A lysine sits on the helical face of the target where this binder docks, its long, positively charged side chain surrounded by mostly small, nonpolar neighbors. A binder here has to satisfy that charge while also covering the greasy surface around it. The target is a winged helix-turn-helix transcriptional regulator from Eubacteriales, a member of a broad family of DNA-binding proteins, and the binder is a 93-residue helical minibinder. Everything below, structures and binding outcomes alike, was computed; nothing was measured in a laboratory.

Target sequence: MSKFMKTLNNISRSQALYRHSRISASDLQSGHYAFVLAICREPGRSQEELARELCINKSTVARNLNCLEEKGYITRQPLQSDKRQFSVHPTEKMLAVLPEIKAVSAEWMALLSEGIPKDKLEIFDEVLNCMQKKAREIIEKQEENK

Starting binder sequence: GDEFIKKIEKMLANVSTKEEYVELFKALEEAKKKGLSSSDKLRLIVAMARNKNLNKKFKKLLSQIFDKDLSPEEKFDEFIKILEKEIKELAKN

Structure prediction before any mutation:
Amino acid sequence: MSKFMKTLNNISRSQALYRHSRISASDLQSGHYAFVLAICREPGRSQEELARELCINKSTVARNLNCLEEKGYITRQPLQSDKRQFSVHPTEKMLAVLPEIKAVSAEWMALLSEGIPKDKLEIFDEVLNCMQKKAREIIEKQEENK
Amino acid sequence: GDEFIKKIEKMLANVSTKEEYVELFKALEEAKKKGLSSSDKLRLIVAMARNKNLNKKFKKLLSQIFDKDLSPEEKFDEFIKILEKEIKELAKN
Repeated sequence: MSKFMKTLNNISRSQALYRHSRISASDLQSGHYAFVLAICREPGRSQEELARELCINKSTVARNLNCLEEKGYITRQPLQSDKRQFSVHPTEKMLAVLPEIKAVSAEWMALLSEGIPKDKLEIFDEVLNCMQKKAREIIEKQEENK
Repeated sequence: GDEFIKKIEKMLANVSTKEEYVELFKALEEAKKKGLSSSDKLRLIVAMARNKNLNKKFKKLLSQIFDKDLSPEEKFDEFIKILEKEIKELAKN
């Protein structure tokens, strides 16, 4: 059990190192790539929706979005349904770096997948999705009980 | 191998003229005959994504390759189609 979670964490950290060394966009930090991918996949989502998807606390999301906005990668607009929340939109600057971030991320997965049978990768993906769903439910239940 | 892939990466990162695209295609055809791994195919797309000569339309098409559930081989095939389209556009001038 401890080796399993350590291995998952090390793979995730290794991806962050690979992306940072491989991506040529000069003023993005390693923690920003996940935000770029999430924001561009579905523009116009709230900060709360992004925090939920990324599994990152609200204060960390706010700091990263402030940084991205200051660097010209996003704009924010108050939501009509709740003016205390903001919709997050990519700028042309963000769209310009998106292909490289997507391509490097796909390259990483291809490197990791070399020599592993496709049927094992499919089973592994099913298990990971199941565990992710369970982890999200556990955390949400804890937050409801606070 | 690796020296040959590095040459193609450099061409992809810098290509801008019709003549350069024609030379690039010859090199890509030679690379396909020698065999490209899945990771090499994506490595070449990364090199193209770094090219500062790409217009907005090209960058958008390149980004959209990754929106579909495609194998590395299928992604590379889509990438080649985008390059062919760009050569045809350049030939009209």

The lysine is the target's K102. In the starting model, three residues on the binder's helix 4 met it: S63 by hydrogen bonds, D67 by a salt bridge, and F66 by laying its ring over K102, A103 and A106. Helix 3 covered the rest of the site. There, the binder's L42 and V46 lay against A103, V104, A106 and E107, A49 sat against P99 and E100, and R50 paired with E100. This design was the first incumbent, and each round changed two binder residues at once.

The first round combined A49R and F66I. The binder's A49 had rested on the target's P99 and E100, and F66 on K102, A103 and A106. The effect of A49R + F66I on binding was predicted to be strongly detrimental, so the incumbent stayed. The model no longer placed either new side chain with confidence. A likely reason is that arginine is far bulkier than alanine, while isoleucine lacks the aromatic ring of phenylalanine; the pair cannot be separated.

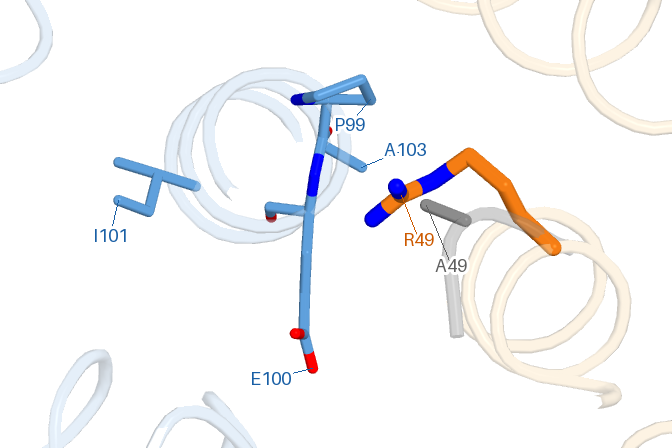
Close-up of A49R, with the old side chain in gray, the new one in orange, and the target's P99, E100, I101 and A103 in blue. Only one of the repeated predictions is pictured each time, with dashes for its possible hydrogen bonds; only those that persist from model to model count as bonds in the text.

The next round paired I45M with F66W. The binder's I45, on helix 3, only grazed the target's A103, whereas F66 covered K102, A103 and A106. The I45M + F66W variant's binding to the target was predicted to underperform the incumbent by a wide margin, and the design was not carried forward. Neither residue had a trustworthy position in the new model. Tryptophan keeps an aromatic ring but is larger than phenylalanine, so it may simply have been too big for the space.

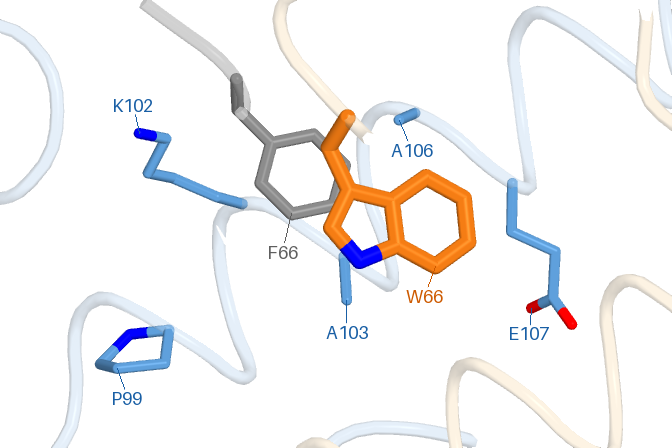
Close-up of F66W beside the target's P99, K102, A103, A106 and E107.

S63D and F66Q came next, neighbors in sequence but not in role. S63 touched the target's P99 and hydrogen-bonded to K102 through both its backbone and its side chain; F66 supplied the nonpolar cover next door. The S63D + F66Q variant of this binder was predicted to be a much weaker binder than the incumbent, which stayed in place. Confidence in the docking was lost. Aspartate could in principle attract a lysine, but glutamine is polar where the ring had met the alanines, and that mismatch may have contributed.

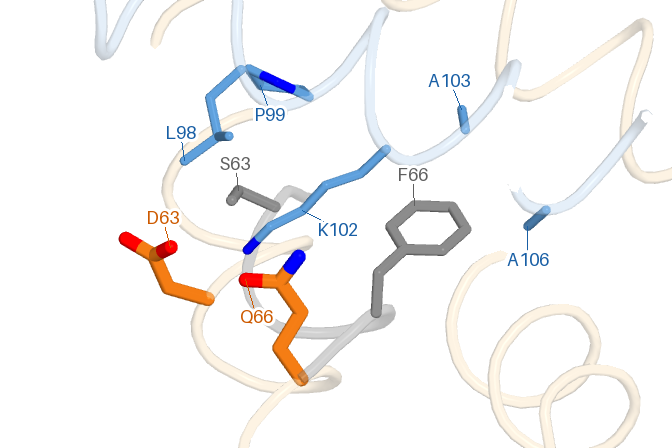
Close-up of S63D and F66Q, the variant laid onto the earlier design's pose, with the target's L98, P99, K102, A103 and A106.

The following round moved to helix 3 with V46E and R50M. The binder's V46 lay against the target's A103, V104 and E107. R50 made a salt bridge with E100 and, although close to the like-charged R22, its side chain hydrogen-bonded to that residue's backbone. The effect of V46E + R50M on binding was predicted to be strongly detrimental, and the incumbent was retained. No reliable placement emerged for either residue. The charges offer a plausible reason: glutamate brought a negative charge near the target's E107, and methionine removed the positive one that had answered E100.

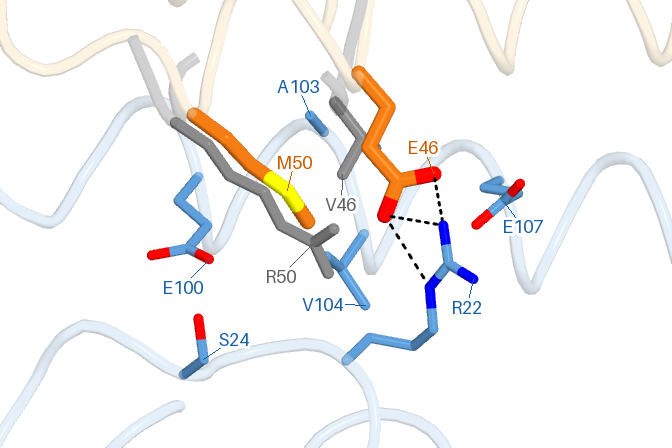
Close-up of V46E and R50M near the target's R22, S24, E100, A103, V104 and E107.

L42Y and S63V were then tried together. The binder's L42 rested on the target's A106 and E107, while S63 had its contact with P99 and its hydrogen bonds to K102. The L42Y + S63V variant's binding was predicted to fall far short of the incumbent's, so neither mutation was kept. This time the contacts were resolved, and they had grown: Y42 also reached A110, and V63 touched L98, P99 and K102. What disappeared were the hydrogen bonds to K102, a loss that the added nonpolar contact perhaps did not repay.

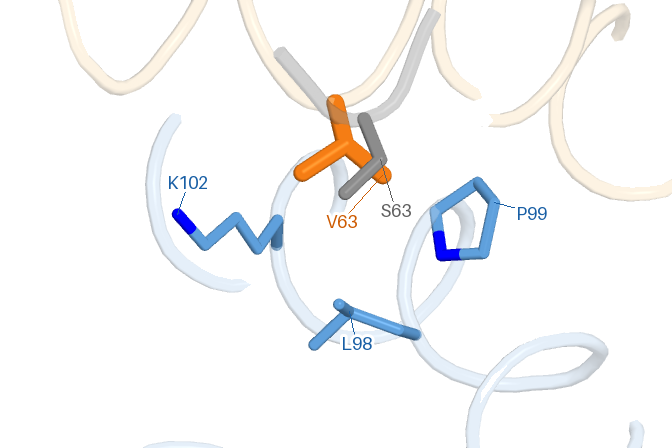
Close-up of S63V with the target's L98, P99 and K102.

S63D returned in the next round, now beside F66I. The residues being replaced were again the serine hydrogen-bonded to the target's K102 and the phenylalanine covering K102, A103 and A106. The S63D + F66I variant of this binder was predicted to be a far weaker binder than the incumbent, which remained unchanged. Neither side chain was confidently placed. Isoleucine is nonpolar, as phenylalanine is, so greasiness alone may not be enough at position 66; the loss of the flat ring is a possible cause, though S63D was present too.

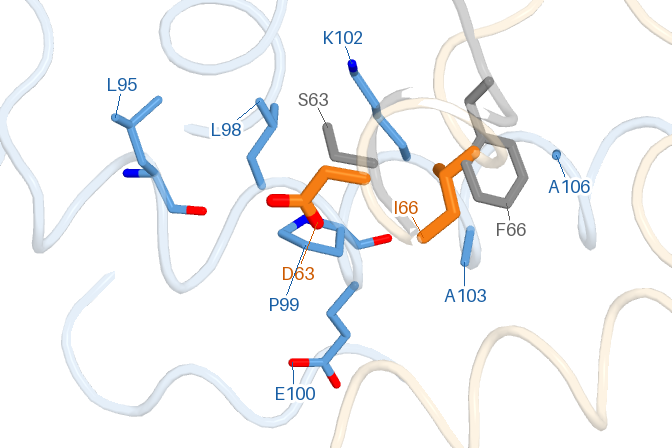
Close-up of S63D and F66I, the variant laid onto the earlier design's pose, with the target's L95, L98, P99, E100, K102, A103 and A106.

Two small changes on helix 3 followed, S39T and A49G. The binder's S39 touched the target's L111 and hydrogen-bonded to E114; A49 sat against P99 and E100. The effect of S39T + A49G on binding was predicted to be detrimental, though less severely than in the earlier rounds, and the incumbent stood. T39 kept L111 but lost the hydrogen bond to E114, and G49 had only a faint contact with P99 and E100. Glycine has no side chain to fill the space alanine had occupied, which may account for part of the loss.

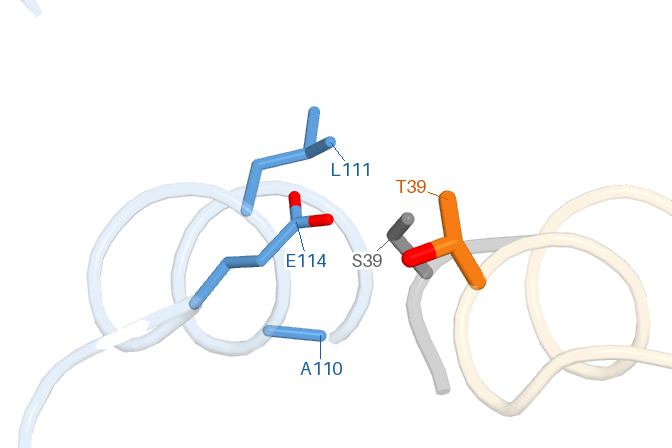
Close-up of S39T with the target's A110, L111 and E114.

The next pair was L42M and K75L. The binder's L42 lay on the target's A106 and E107, while K75, on helix 5, had no steady contact. The L42M + K75L variant's binding to the target was predicted to outperform the incumbent, and both mutations were carried forward. M42 held the same two residues, and L75 lightly brushed A106. Elsewhere, the binder's K59 gained contact with P99, while S39 lost its firm hold on L111. Both new side chains are nonpolar and suit a nonpolar surface, but such modest changes explain the gain only in part.

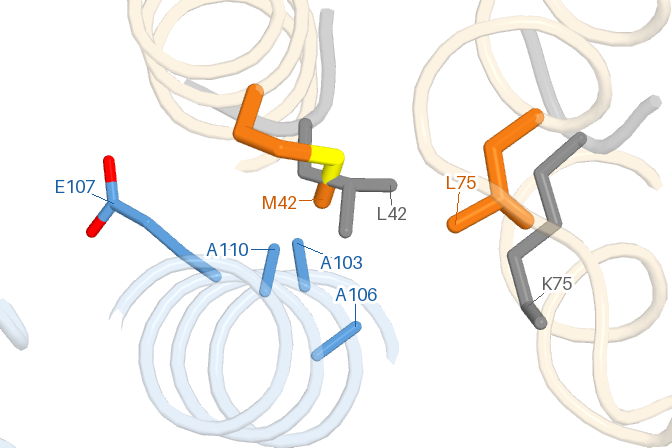
Close-up of L42M and K75L with the target's A103, A106, E107 and A110.

With M42 and L75 in place, the next round tested A49D and R50E. A49 still touched the target's P99 and E100, and R50 still held its salt bridge with E100 and its hydrogen bond to the backbone of R22. The A49D + R50E variant of this binder was predicted to be a much weaker binder than the incumbent, and it was set aside. The model gave no dependable position for either residue. Two negative charges now faced the target's E100, where one positive charge had been, so repulsion is a reasonable explanation.

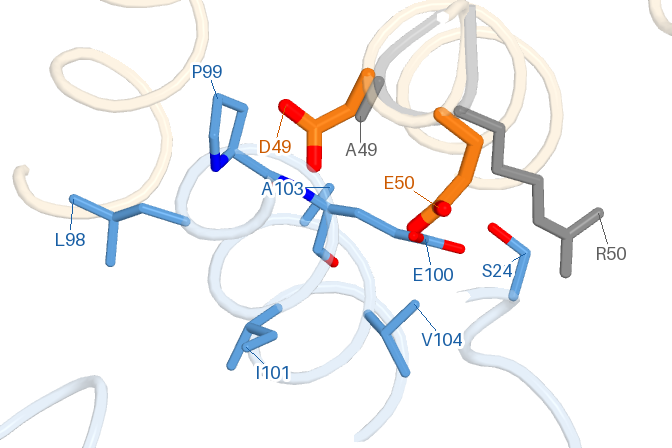
Close-up of A49D and R50E, the variant laid onto the earlier design's pose, with the target's S24, L98, P99, E100, I101, A103 and V104.

V15A and K56L came next. The binder's V15 lies in a loop without steady target contact; K56, on helix 4, formed a salt bridge with the target's E92. The effect of V15A + K56L on binding was predicted to be about neutral, and the incumbent was kept. A15 still touched nothing, while L56 exchanged the salt bridge for contact with E92 and L95, and S63 gained contact with L98. A nonpolar contact may have roughly offset the lost charge pairing.

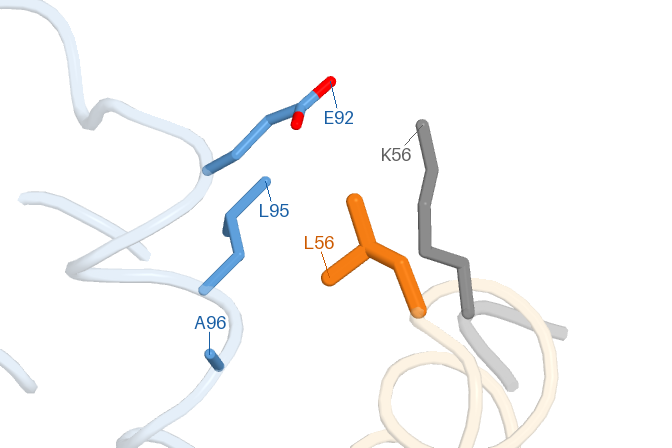
Close-up of K56L with the target's E92, L95 and A96.

R50Q and F66S were then combined. R50 carried the salt bridge to the target's E100 and the hydrogen bond to the backbone of R22, and F66 covered K102, A103 and A106. The R50Q + F66S variant's binding was predicted to underperform the incumbent, which stayed. Q50 kept the bond to R22 and formed a hydrogen bond to E100, but S66 had only a slight contact with K102. S39 regained L111 and E114 and added A110, while A49 lost P99, K59 lost P99 and K56 lost its salt bridge. Glutamine carries no charge and serine is small, so both swaps may have cost something.

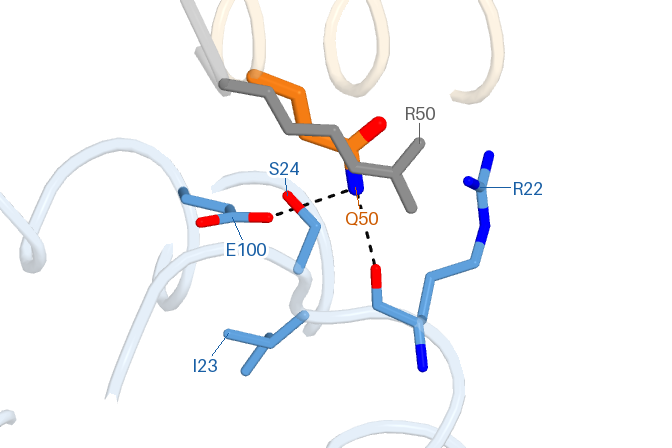
Close-up of R50Q with the target's R22, I23, S24 and E100.

The following round brought K26D and K59V. The binder's K26, on helix 2, had no steady contact with the target, and K59, on helix 4, touched P99. The K26D + K59V variant of this binder was predicted to be a stronger binder than the incumbent, and both mutations joined L42M and K75L in the new one. D26 remained free of the target and V59 still met P99. S63 gained contact with L98, while K56 lost its salt bridge with E92. Valine is a natural partner for a nonpolar proline, but the contacts do not show how much either mutation contributed.

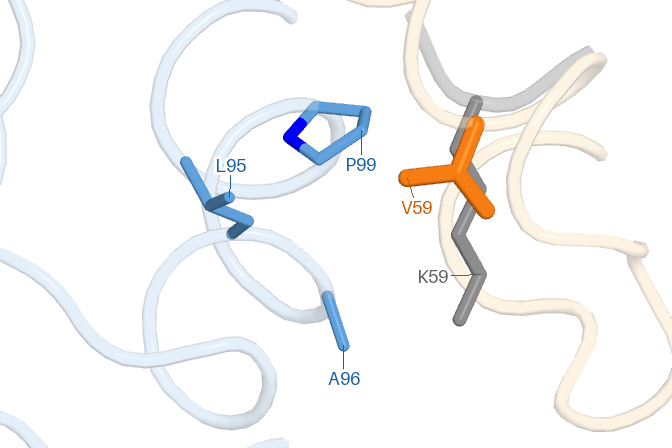
Close-up of K59V with the target's L95, A96 and P99.

Q64D and N93Q were tested on this updated design. Neither the binder's Q64, on helix 4, nor N93, in a terminal loop, had steady contact with the target. The effect of Q64D + N93Q on binding was predicted to be detrimental, and the incumbent was unchanged. The new residues touched nothing either. The one recorded loss was A49's contact with E100, away from both mutations, so the contacts leave the result largely unexplained.

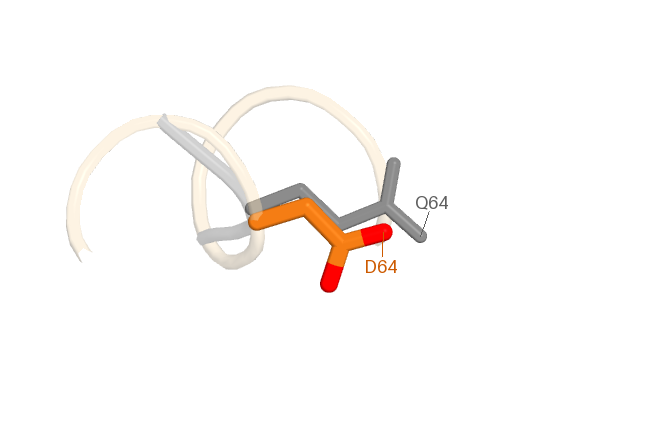
Close-up of Q64D, where no target residue is close enough to be drawn.

S39R and A49G went in together next. In the incumbent, the binder's S39 made only slight contact with the target's L111, and A49 rested on P99 and E100. The S39R + A49G variant's binding was predicted to fall far below the incumbent's, and the pair was dropped. The binder settled in a different pose, in which R39 had no steady partner and G49 only skimmed A96. Arginine is large and charged, a poor match for a leucine, and glycine again offered no side chain; either could have helped to displace the binder.

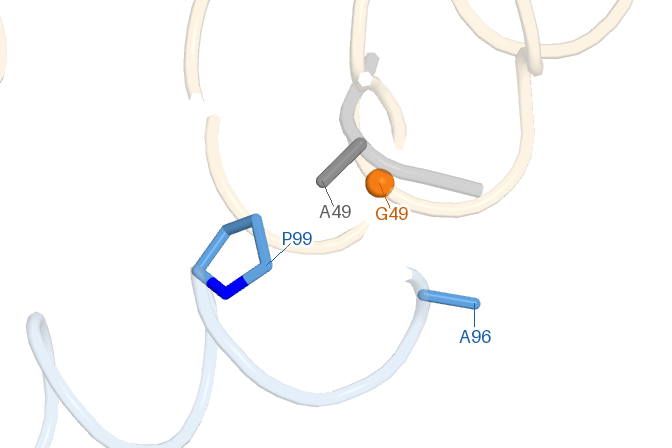
Close-up of A49G, the old binder laid onto the new pose, with the target's A96 and P99.

S63Y and D67E returned the work to K102. The binder's S63 touched the target's L98 and P99 and gave K102 a backbone hydrogen bond, while D67 held K102 in a salt bridge. The S63Y + D67E variant of this binder was predicted to be a far weaker binder than the incumbent, which was retained. Neither residue was placed with confidence. Glutamate keeps the negative charge, so charge alone does not explain the result; tyrosine's much greater size at a close contact is one possible cause.

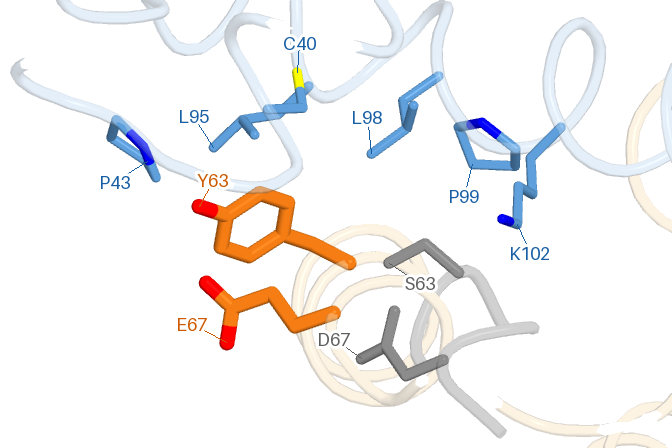
Close-up of S63Y and D67E with the target's C40, P43, L95, L98, P99 and K102.

The next round joined E23A to A49G. The binder's E23, on helix 2, had no steady contact with the target; A49 sat on P99 and E100 as before. The effect of E23A + A49G on binding was predicted to be strongly detrimental, and the incumbent stood. The model lost confidence in both positions. The missing alanine side chain may have mattered, but E23A acted away from the contacts and its share is unknown.

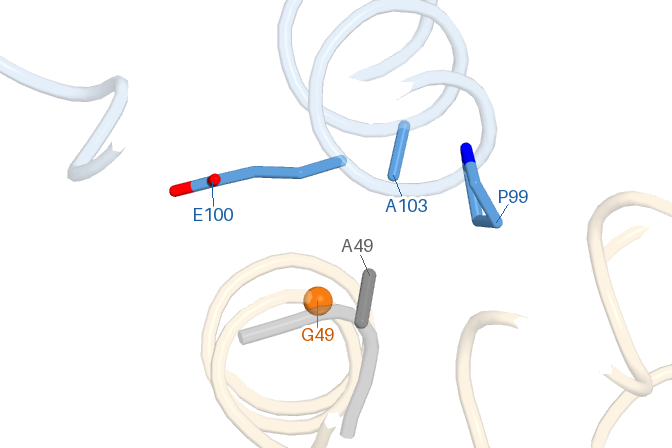
Close-up of A49G, the variant laid onto the earlier design's pose, with the target's P99, E100 and A103.

The best design overall was therefore the incumbent carrying L42M, K75L, K26D and K59V, predicted to bind far better than the starting binder.

Best binder sequence: GDEFIKKIEKMLANVSTKEEYVELFDALEEAKKKGLSSSDKMRLIVAMARNKNLNKKFVKLLSQIFDKDLSPEELFDEFIKILEKEIKELAKN

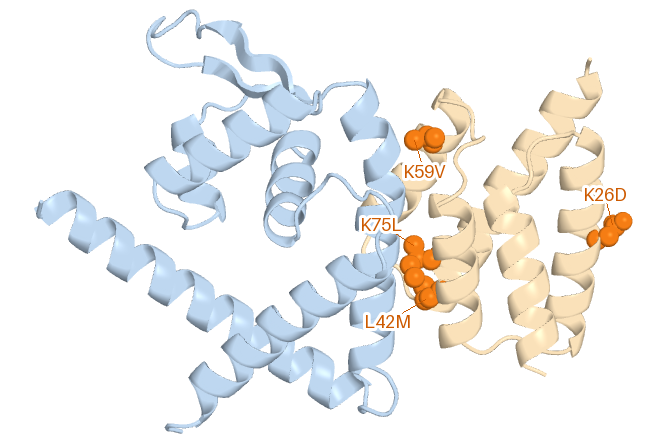
The whole final complex, with the target in pale blue, the binder in pale orange, and the side chains that differ from the start as orange spheres.

What the predictions favor is a binder that treats this site as a nonpolar strip with a few charges set into it. At position 66, they favor phenylalanine over K102, A103 and A106: isoleucine, tryptophan, glutamine and serine all appeared in weaker variants, though always with a second mutation. At position 63, they favor a small serine close to P99 and hydrogen-bonded to K102; aspartate, valine and tyrosine each featured in much weaker pairs. D67 supplies the negative charge K102 calls for, and its one replacement, glutamate, was never tested apart from S63Y.

On helix 3, position 49 appears to want alanine exactly, since glycine, arginine and aspartate all came with losses. Position 50 favors arginine, whose positive charge answers E100; methionine, glutamate and glutamine all accompanied weaker predictions. V46 suits the nonpolar surface at A103 and V104, and its one tested replacement, glutamate, came in a much weaker pair. Position 42 favors a flexible nonpolar side chain such as methionine against A106 and E107, and position 59 a compact one such as valine against P99. Position 56 looks tolerant, as lysine and leucine were predicted to do about equally well.

The things to avoid are negative charge facing E100 or E107, bulk where alanine or serine fits closely, and the loss of the ring over K102. Because every round changed two residues, these preferences remain inferences about each position, and single mutations would be the clearest way to test them.